# Designing a minibinder against a Dyella universal stress protein

The target is a universal stress protein from Dyella.

Target sequence: MFKRILLPTDGSELSLRAVDIGIQLAKQLGAEVFAFHAMEPFETVPYFTEMMIFPEDAYEREVNERAQYYLEEIKQRADAAKVPWNGRHEYAHRPYEAIMNIAHEQKCDLIVMGSHGRKGIDKLLLGSQTNKLLLSTDIPVLVCQ

Starting binder: NNKKKKKKPRYVDPESLEVGYGIQKKGKLRPYVVAEIPEEEPEATEEEFEEEIKKHIKILIKFLERVFSN

The predicted pose of the binder on its target:
């Protein structure tokens, strides 16, 4: 029986579908949910003249505000379903590793996530982060596609 | 049906449930479950849709418990 469900999100439509299913699961199980968003570190910005003048502190404000927006979307869905929720965002070069670490730290016993991230390359293929998570974790995973 | 325009619970397709296997670092096979979550709503009344969703979530729960029970 599952008691705490980890819900990673990158703000994509598929991740939100996975979030919705995870919340519905939690409601029927009497479980709680833990939302998580991995933020991309500043180093990934291409070197163009305009890009090179973009201040790091402005980047950090923007990504933190966006992360808070994504987590608030999950909170609203969890609240509407009367499912207890918590959430965290953090910078991560490797989202799958952060997801695995948070799941262990928060004692999640199920991870519900999309088969791919924002890129949406192919509905039949697993994204690189999802595939890497499935190869590394000992926590049950439900993959939504 | 103006009430159908608010956010609705997602529908899980119970016939789409599959088991995949990942090979862990130590060579252990670990199952995971895959489900399709259609983008479109089924054509049904709001009450019928909610009952269908509850039924399919229960099927999904039983499937997860079967796959991950030890």
């Amino acid at each position: 029986m599952f008691k705490r469900i980890l819900l990673p999100t990158d703000g994509s439509e598929l991740s939100l579908r996975a979030v919705d299913i995870g919340i519905q699961l939690a409601k029927q199980l009497g479980a709680e949910v833990f939302a998580f968003h991995a933020m991309e570190p500043f180093e990934t910005v291409p070197y163009f003249t305009e890009m090179m003048i973009f201040p790091e502190d402005a980047y950090e404000r923007e990504v933190n505000e966006r992360a808070q927006y994504y987590l608030e979307e999950i909170k609203q869905r969890a609240d509407a379903a009367k499912v207890p929720w918590n959430g965290r965002h953090e910078y991560a070069h490797r989202p799958y590793e952060a997801i695995m670490n948070i799941a262990h730290e928060q004692k999640c016993d199920l991870i519900v996530m999309g088969s791919h991230g924002r890129k949406g390359i192919d509905k039949l293929l697993l994204g690189s982060q999802t595939n890497k998570l499935l190869l590394s974790t000992d926590i049950p995973v439900l993959v939504c596609q | 049906n103006n009430k159908k325009k608010k956010k609705k619970p997602r529908y899980v397709d119970p016939e789409s449930l599959e088991v995949g296997y990942g090979i862990q670092k130590k060579g252990k096979l670990r199952p995971y479950v895959v489900a399709e979550i259609p983008e479109e709503e089924p054509e049904a009344t709001e009450e019928e849709f909610e009952e269908e969703i509850k039924k399919h979530i229960k099927i999904l729960i039983k499937f997860l418990e079967r796959v991950f029970s030890n």

All structures and binding outcomes described here come from computation, and none has been measured.

## 1. E36→D and L60→R

With E36→D and L60→R, the binder ranks far worse, so the starting design remains the running best. The variant cannot be placed reliably on the target. Originally, binder E36 only grazes target Q145, whereas the helical L60 rests against target L25 and L142. Forcing a charged arginine against these leucines is the likelier problem, though the substitutions are not separated.

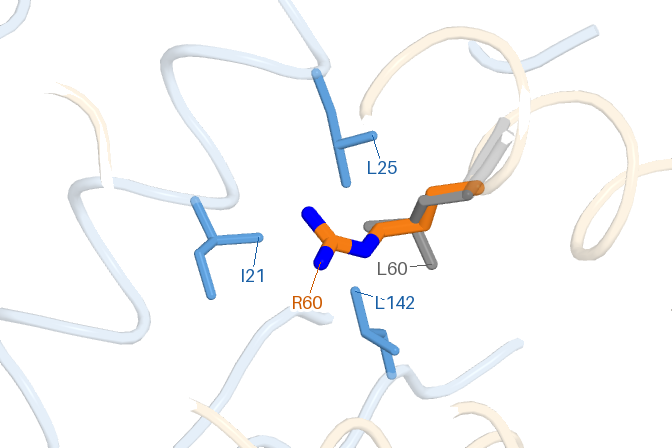
Binder L60→R, with the old side chain in gray, the new one in orange and target I21, L25 and L142 in blue. Dashes in these pictures mark polar contacts in a single prediction; only those that persist from model to model count as bonds in the text.

## 2. P9→I and V33→A

Substituting P9→I and V33→A leaves the ranking about the same, and neither is kept. Binder loop position 9 gives up only a marginal contact with target Q24. On the binder's third strand, A33 retains valine's backbone hydrogen bonds to target V141 and V143 and still meets L142. Strands pair through their main chains, which may explain why a smaller side chain is tolerated.

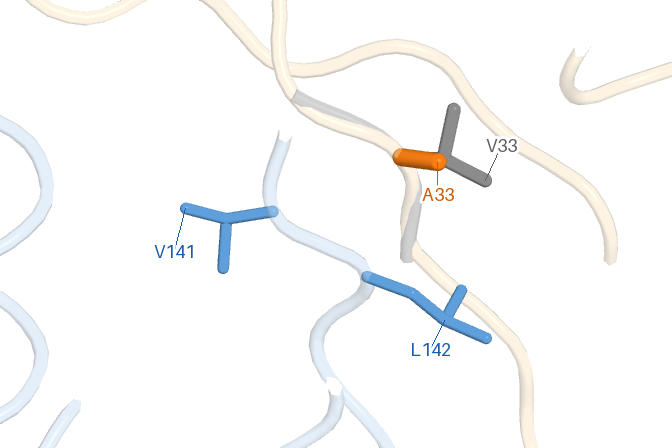
Binder V33→A beside target V141 and L142.

## 3. R10→Y, A35→R, I37→S and E65→V

Together, R10→Y, A35→R, I37→S and E65→V are expected to hurt greatly and are discarded. No credible complex emerges, so only the old contacts offer clues. Binder A35 and I37 pair with the target's last strand, and I37 also lies against target R17, I21 and C144. Arginine could crowd that pairing, while serine removes hydrophobic surface. Binder R10's salt bridges to target E13 and D20 are also forfeited; binder E65 has little contact to lose.

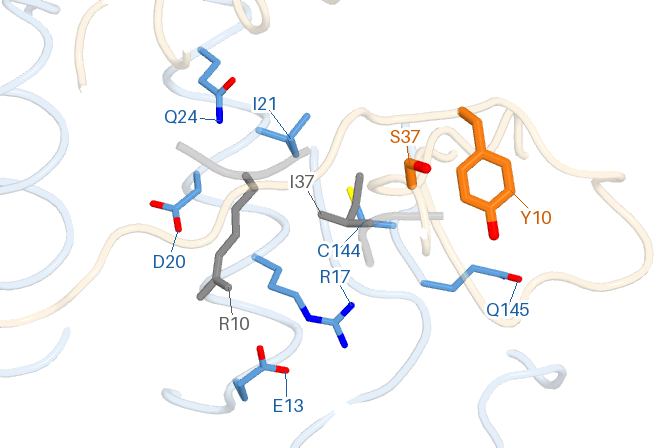
Binder R10→Y and I37→S, overlaid on the earlier design's pose, with target E13, R17, D20, I21, Q24, C144 and Q145.

## 4. R10→Q, I23→V, E36→H and P38→Y

The variant carrying R10→Q, I23→V, E36→H and P38→Y is predicted to bind about as well as the running best, which stays in place. Binder Q10 lacks arginine's salt bridges and touches only target R17. Meanwhile, binder H36 hydrogen-bonds to the backbone of target Q145, and binder K7 gains a salt bridge to target D20. Binder positions 23 and 38 remain peripheral. Either the lost bridges matter little or the new contacts compensate.

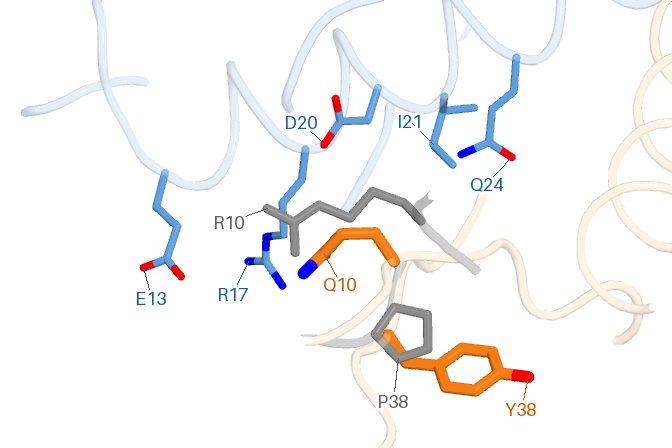
Binder R10→Q and P38→Y with target E13, R17, D20, I21 and Q24.

## 5. Q24→N and E52→L

After the binder substitutions Q24→N and E52→L, the modelled interface improves, giving a new running best. On the binder's second strand, the shorter N24 loses glutamine's hydrogen bonds to the backbone of target L134 and T137. Binder helix position 52 has no lasting target contact in either form, although its neighbour I53 now leans on target Q24. These contacts do not readily explain the gain.

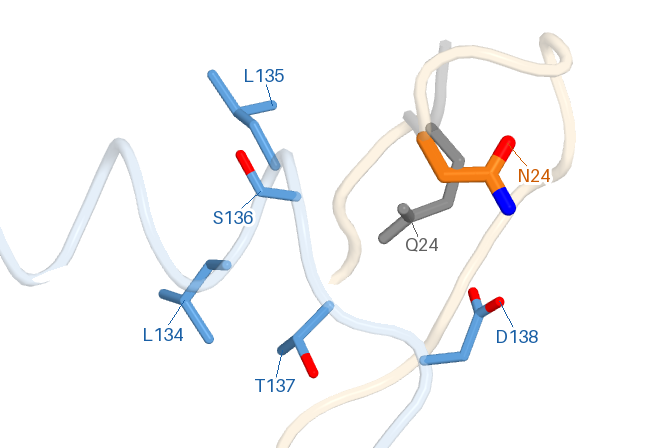
Binder Q24→N near target L134, L135, S136, T137 and D138.

## 6. N24→K and I53→V

N24→K with I53→V makes no appreciable difference to the ranking and is not carried forward. Binder K24 loses asparagine's faint contacts with target L135 and D138, and the smaller V53 only brushes target Q24. Elsewhere, binder R10 recovers a salt bridge to target D20 that was lost in trial 5. Neither replaced side chain appears essential.

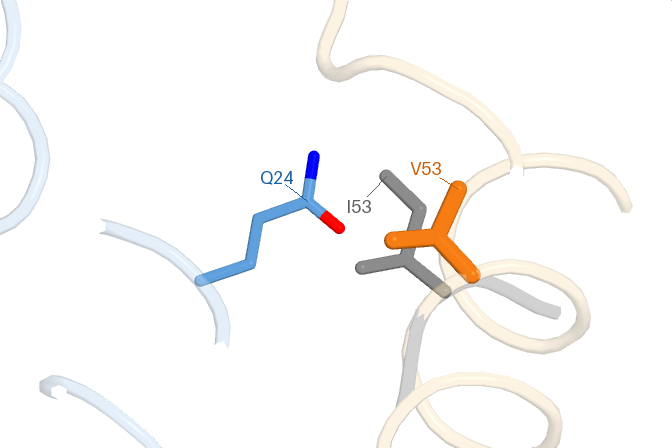
Binder I53→V next to target Q24.

## 7. K58→T and I61→F

The modelled interaction gets weaker with K58→T and I61→F, so both are dropped. In the binder's helix, I61 spans target L25, Q28 and L29, but phenylalanine keeps only L29. Binder T58 replaces lysine's packing against target Q28 with a hydrogen bond. A rigid ring may fit this helical surface less well than a branched aliphatic chain, although the threonine could share responsibility.

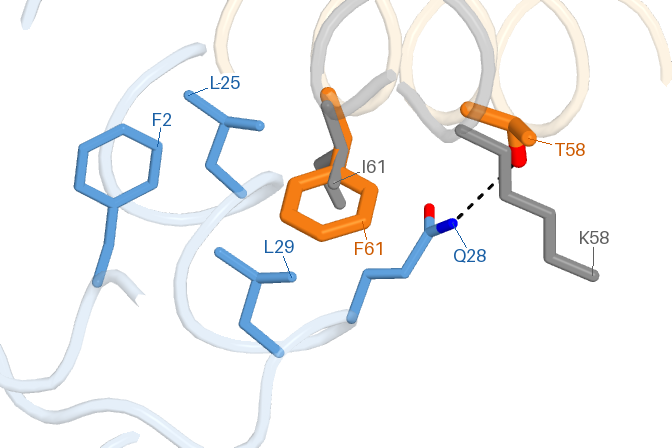
Binder I61→F and K58→T with target F2, L25, Q28 and L29.

## 8. K8→R and G22→V

With K8→R and G22→V, the design is predicted to bind better and becomes the running best. Binder position 8 has no persistent target contact before or after. On the second strand, however, V22 reaches target L134, which glycine does not. Added hydrophobic contact is a plausible cause, and valine also suits strands better than glycine. New hydrogen bonds from binder K25 to target S136 and from binder R30 to the backbone of target D138 may contribute.

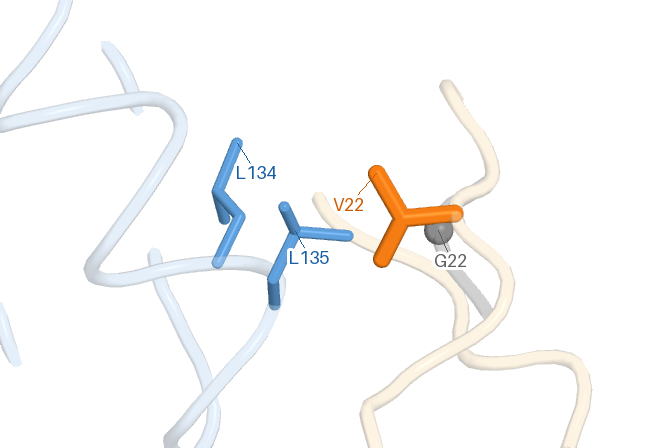
Binder G22→V beside target L134 and L135.

## 9. R30→N, I53→M, E65→T and F68→R

The combination of R30→N, I53→M, E65→T and F68→R ranks worse and is set aside. Binder N30 loses arginine's packing and hydrogen bond with target D138, and binder T65 scarcely reaches target M1. Binder M53 still meets target Q24, while R68 lies against target F2 and P140 and bonds to the backbone of M1. The losses, including some from binder R10, may outweigh the gains, but no single substitution can be blamed.

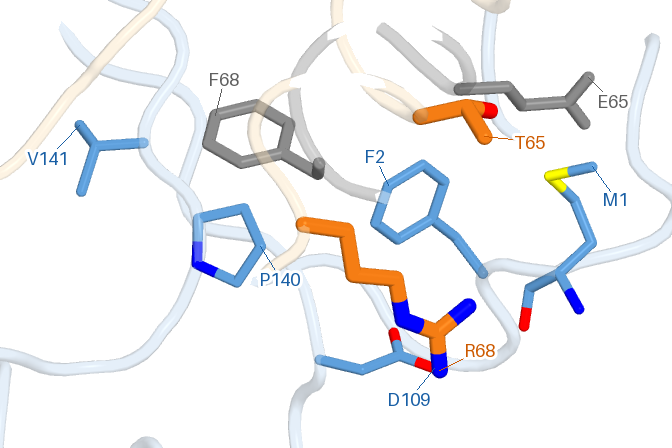
Binder F68→R and E65→T with target M1, F2, D109, P140 and V141.

## 10. P9→N and L60→Y

When P9→N and L60→Y are introduced, the modelled interface deteriorates, and the running best stands. Binder N9 gains contact with target R17 as binder R10 loses it. Binder Y60 no longer engages target L142 and only skims L25. Tyrosine is larger than leucine yet makes less contact, suggesting that this site needs a particular shape as well as hydrophobic character.

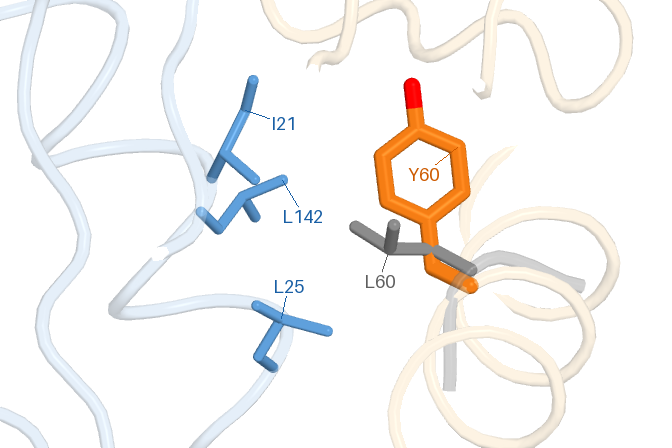
Binder L60→Y among target I21, L25 and L142.

## 11. V33→L and L60→A

V33→L and L60→A make the modelled interaction much weaker, and neither is retained. Binder L33 preserves the strand pairing and the contact with target L142. Binder A60, however, loses L142 and hardly reaches target L25, and binder L64 also parts from L142. Alanine probably leaves a gap in the hydrophobic interface that the larger residue at 33 does not fill.

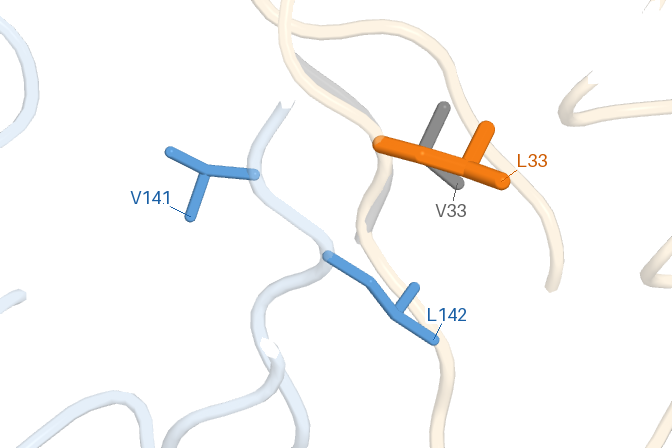
Binder V33→L against target V141 and L142.

## 12. R10→A and I53→T

R10→A and I53→T together are expected neither to help nor to hurt, so the running best is unchanged. Binder A10 still contacts target R17 and D20 and keeps its backbone hydrogen bonds to D20 and Q24. Binder T53 sits only loosely near target Q24 and Q28. As in trial 4, the long charged side chain at position 10 seems dispensable.

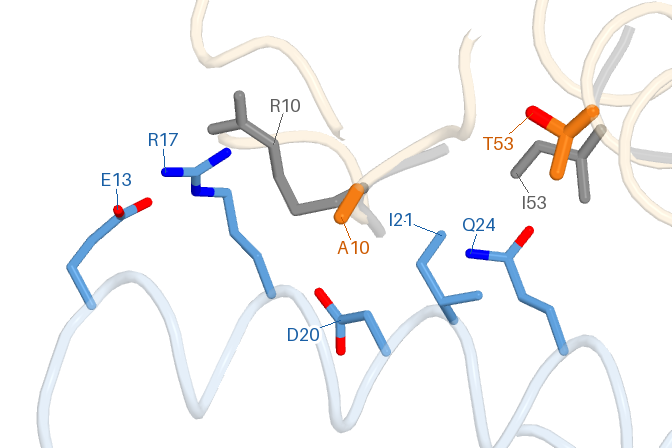
Binder R10→A and I53→T with target E13, R17, D20, I21 and Q24.

## 13. P9→T, K25→W, A35→T and I37→E

A design with P9→T, K25→W, A35→T and I37→E is predicted to bind far worse and is rejected. Its position on the target is too uncertain to read new contacts. Glutamate would put a charge where binder I37 meets target I21 and C144, threonine could crowd the paired strands, and tryptophan could disrupt binder K25's hydrogen bond to target S136. Trial 3 also alters both 35 and 37, which casts suspicion on that pair without separating them.

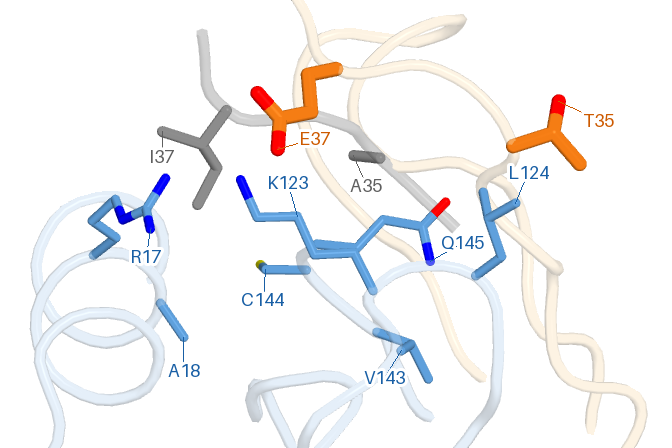
Binder I37→E and A35→T, overlaid on the earlier design's pose, with target R17, A18, K123, L124, V143, C144 and Q145.

## 14. R10→V and N24→G

The ranking holds roughly steady with R10→V and N24→G, and the pair is not adopted. Binder V10 covers target R17, D20 and I21, while G24 gives up a slight touch on target L135. Nearby, binder K25 loses its hydrogen bonds to the target, and binder R30 shifts its bonding from the backbone of target D138 to that of L134 and L135. This polar network seems able to rearrange at little cost.

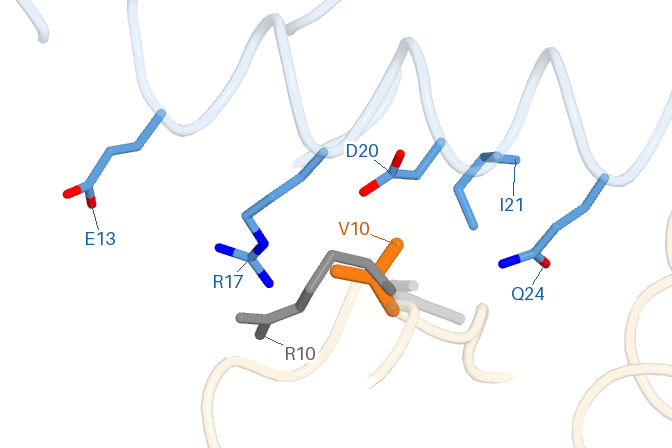
Binder R10→V near target E13, R17, D20, I21 and Q24.

## 15. E18→K, P42→V, I53→T and R66→K

With E18→K, P42→V, I53→T and R66→K, the modelled interaction gets stronger, and all four enter the running best. Of these binder residues, only T53 steadily contacts the target, meeting Q24 as isoleucine does. The binder's loop contacts also shift, bringing Y11 against target D20 and Q24. Since I53→T brings no gain alongside R10→A in trial 12, indirect effects of the other substitutions are possible, but the contacts leave the cause unresolved.

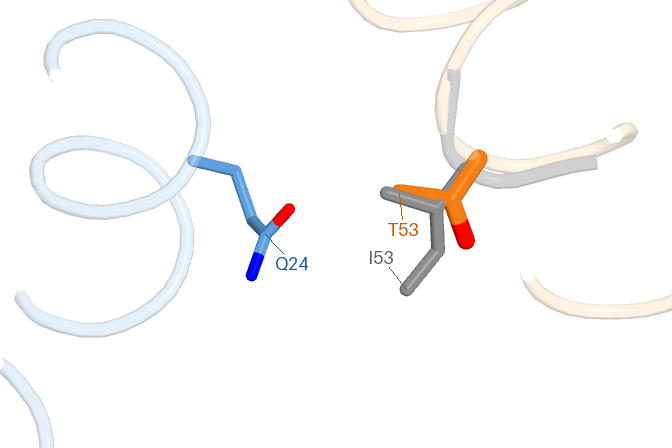
Binder I53→T beside target Q24.

## 16. P9→V, N24→D, I37→V and L60→N

P9→V, N24→D, I37→V and L60→N yield a design that ranks far worse, so none is kept. Binder positions 9 and 24 are marginal throughout. Binder V37 retains its backbone pairing and most of isoleucine's packing, whereas the polar N60 loses both target L25 and L142. Binder Y11 also loses its new contacts. Removing L60 is the leading explanation, consistent with the arginine, tyrosine and alanine variants.

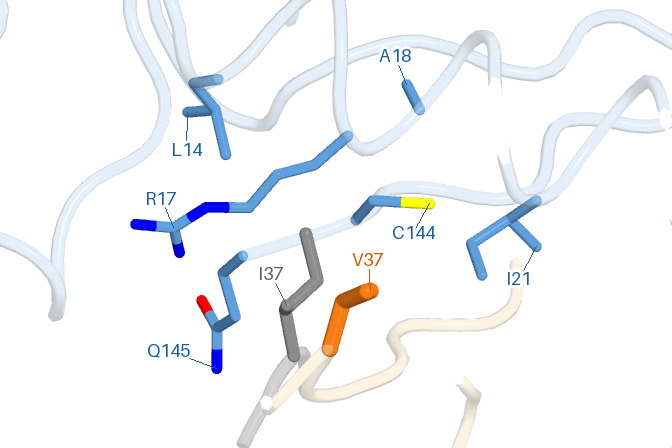
Binder I37→V with target L14, R17, A18, I21, C144 and Q145.

## What this target wants from a binder

The overall best is the design from trial 15, which ranks far better than the start and has a confidently predicted interface. It carries K8→R, E18→K, G22→V, Q24→N, P42→V, E52→L, I53→T and R66→K.

Final binder: NNKKKKKRPRYVDPESLKVGYVINKKGKLRPYVVAEIPEEEVEATEEEFEELTKKHIKILIKFLEKVFSN

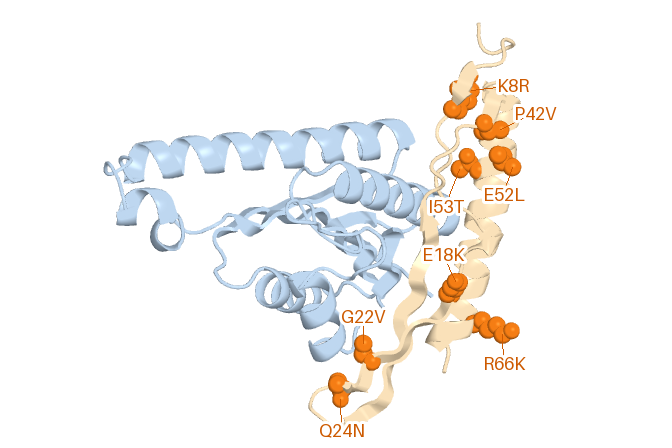
The whole final complex, with the target in pale blue, the binder in pale orange and side chains that differ from the start as orange spheres.

The predictions favor a binder strand that pairs with the target's last strand, through the backbones of binder V33, A35 and I37 and target V141, V143 and Q145. Valine or alanine serves at 33. The safest choices are a small residue at 35 and a branched hydrophobic one at 37, although neither position is tested alone. Beside this pairing, binder V22 and Y32 supply nonpolar surface for target L134.

They also favor an aliphatic helix face, with binder I57, L60, I61 and L64 covering the patch around target L25, L29 and L142. Leucine at 60 has the most consistent support: every variant replacing it ranks worse, though each carries other substitutions too. Binder positions 10, 24 and 53 are more forgiving and accept several kinds of side chain.

The predictions argue against charged, polar, aromatic or very small residues at binder position 60, against combining a larger residue at 35 with a polar one at 37, and more tentatively against a ring at 61. Overall, they favor preserving strand pairing and close hydrophobic fit over retaining any particular salt bridge at the rim.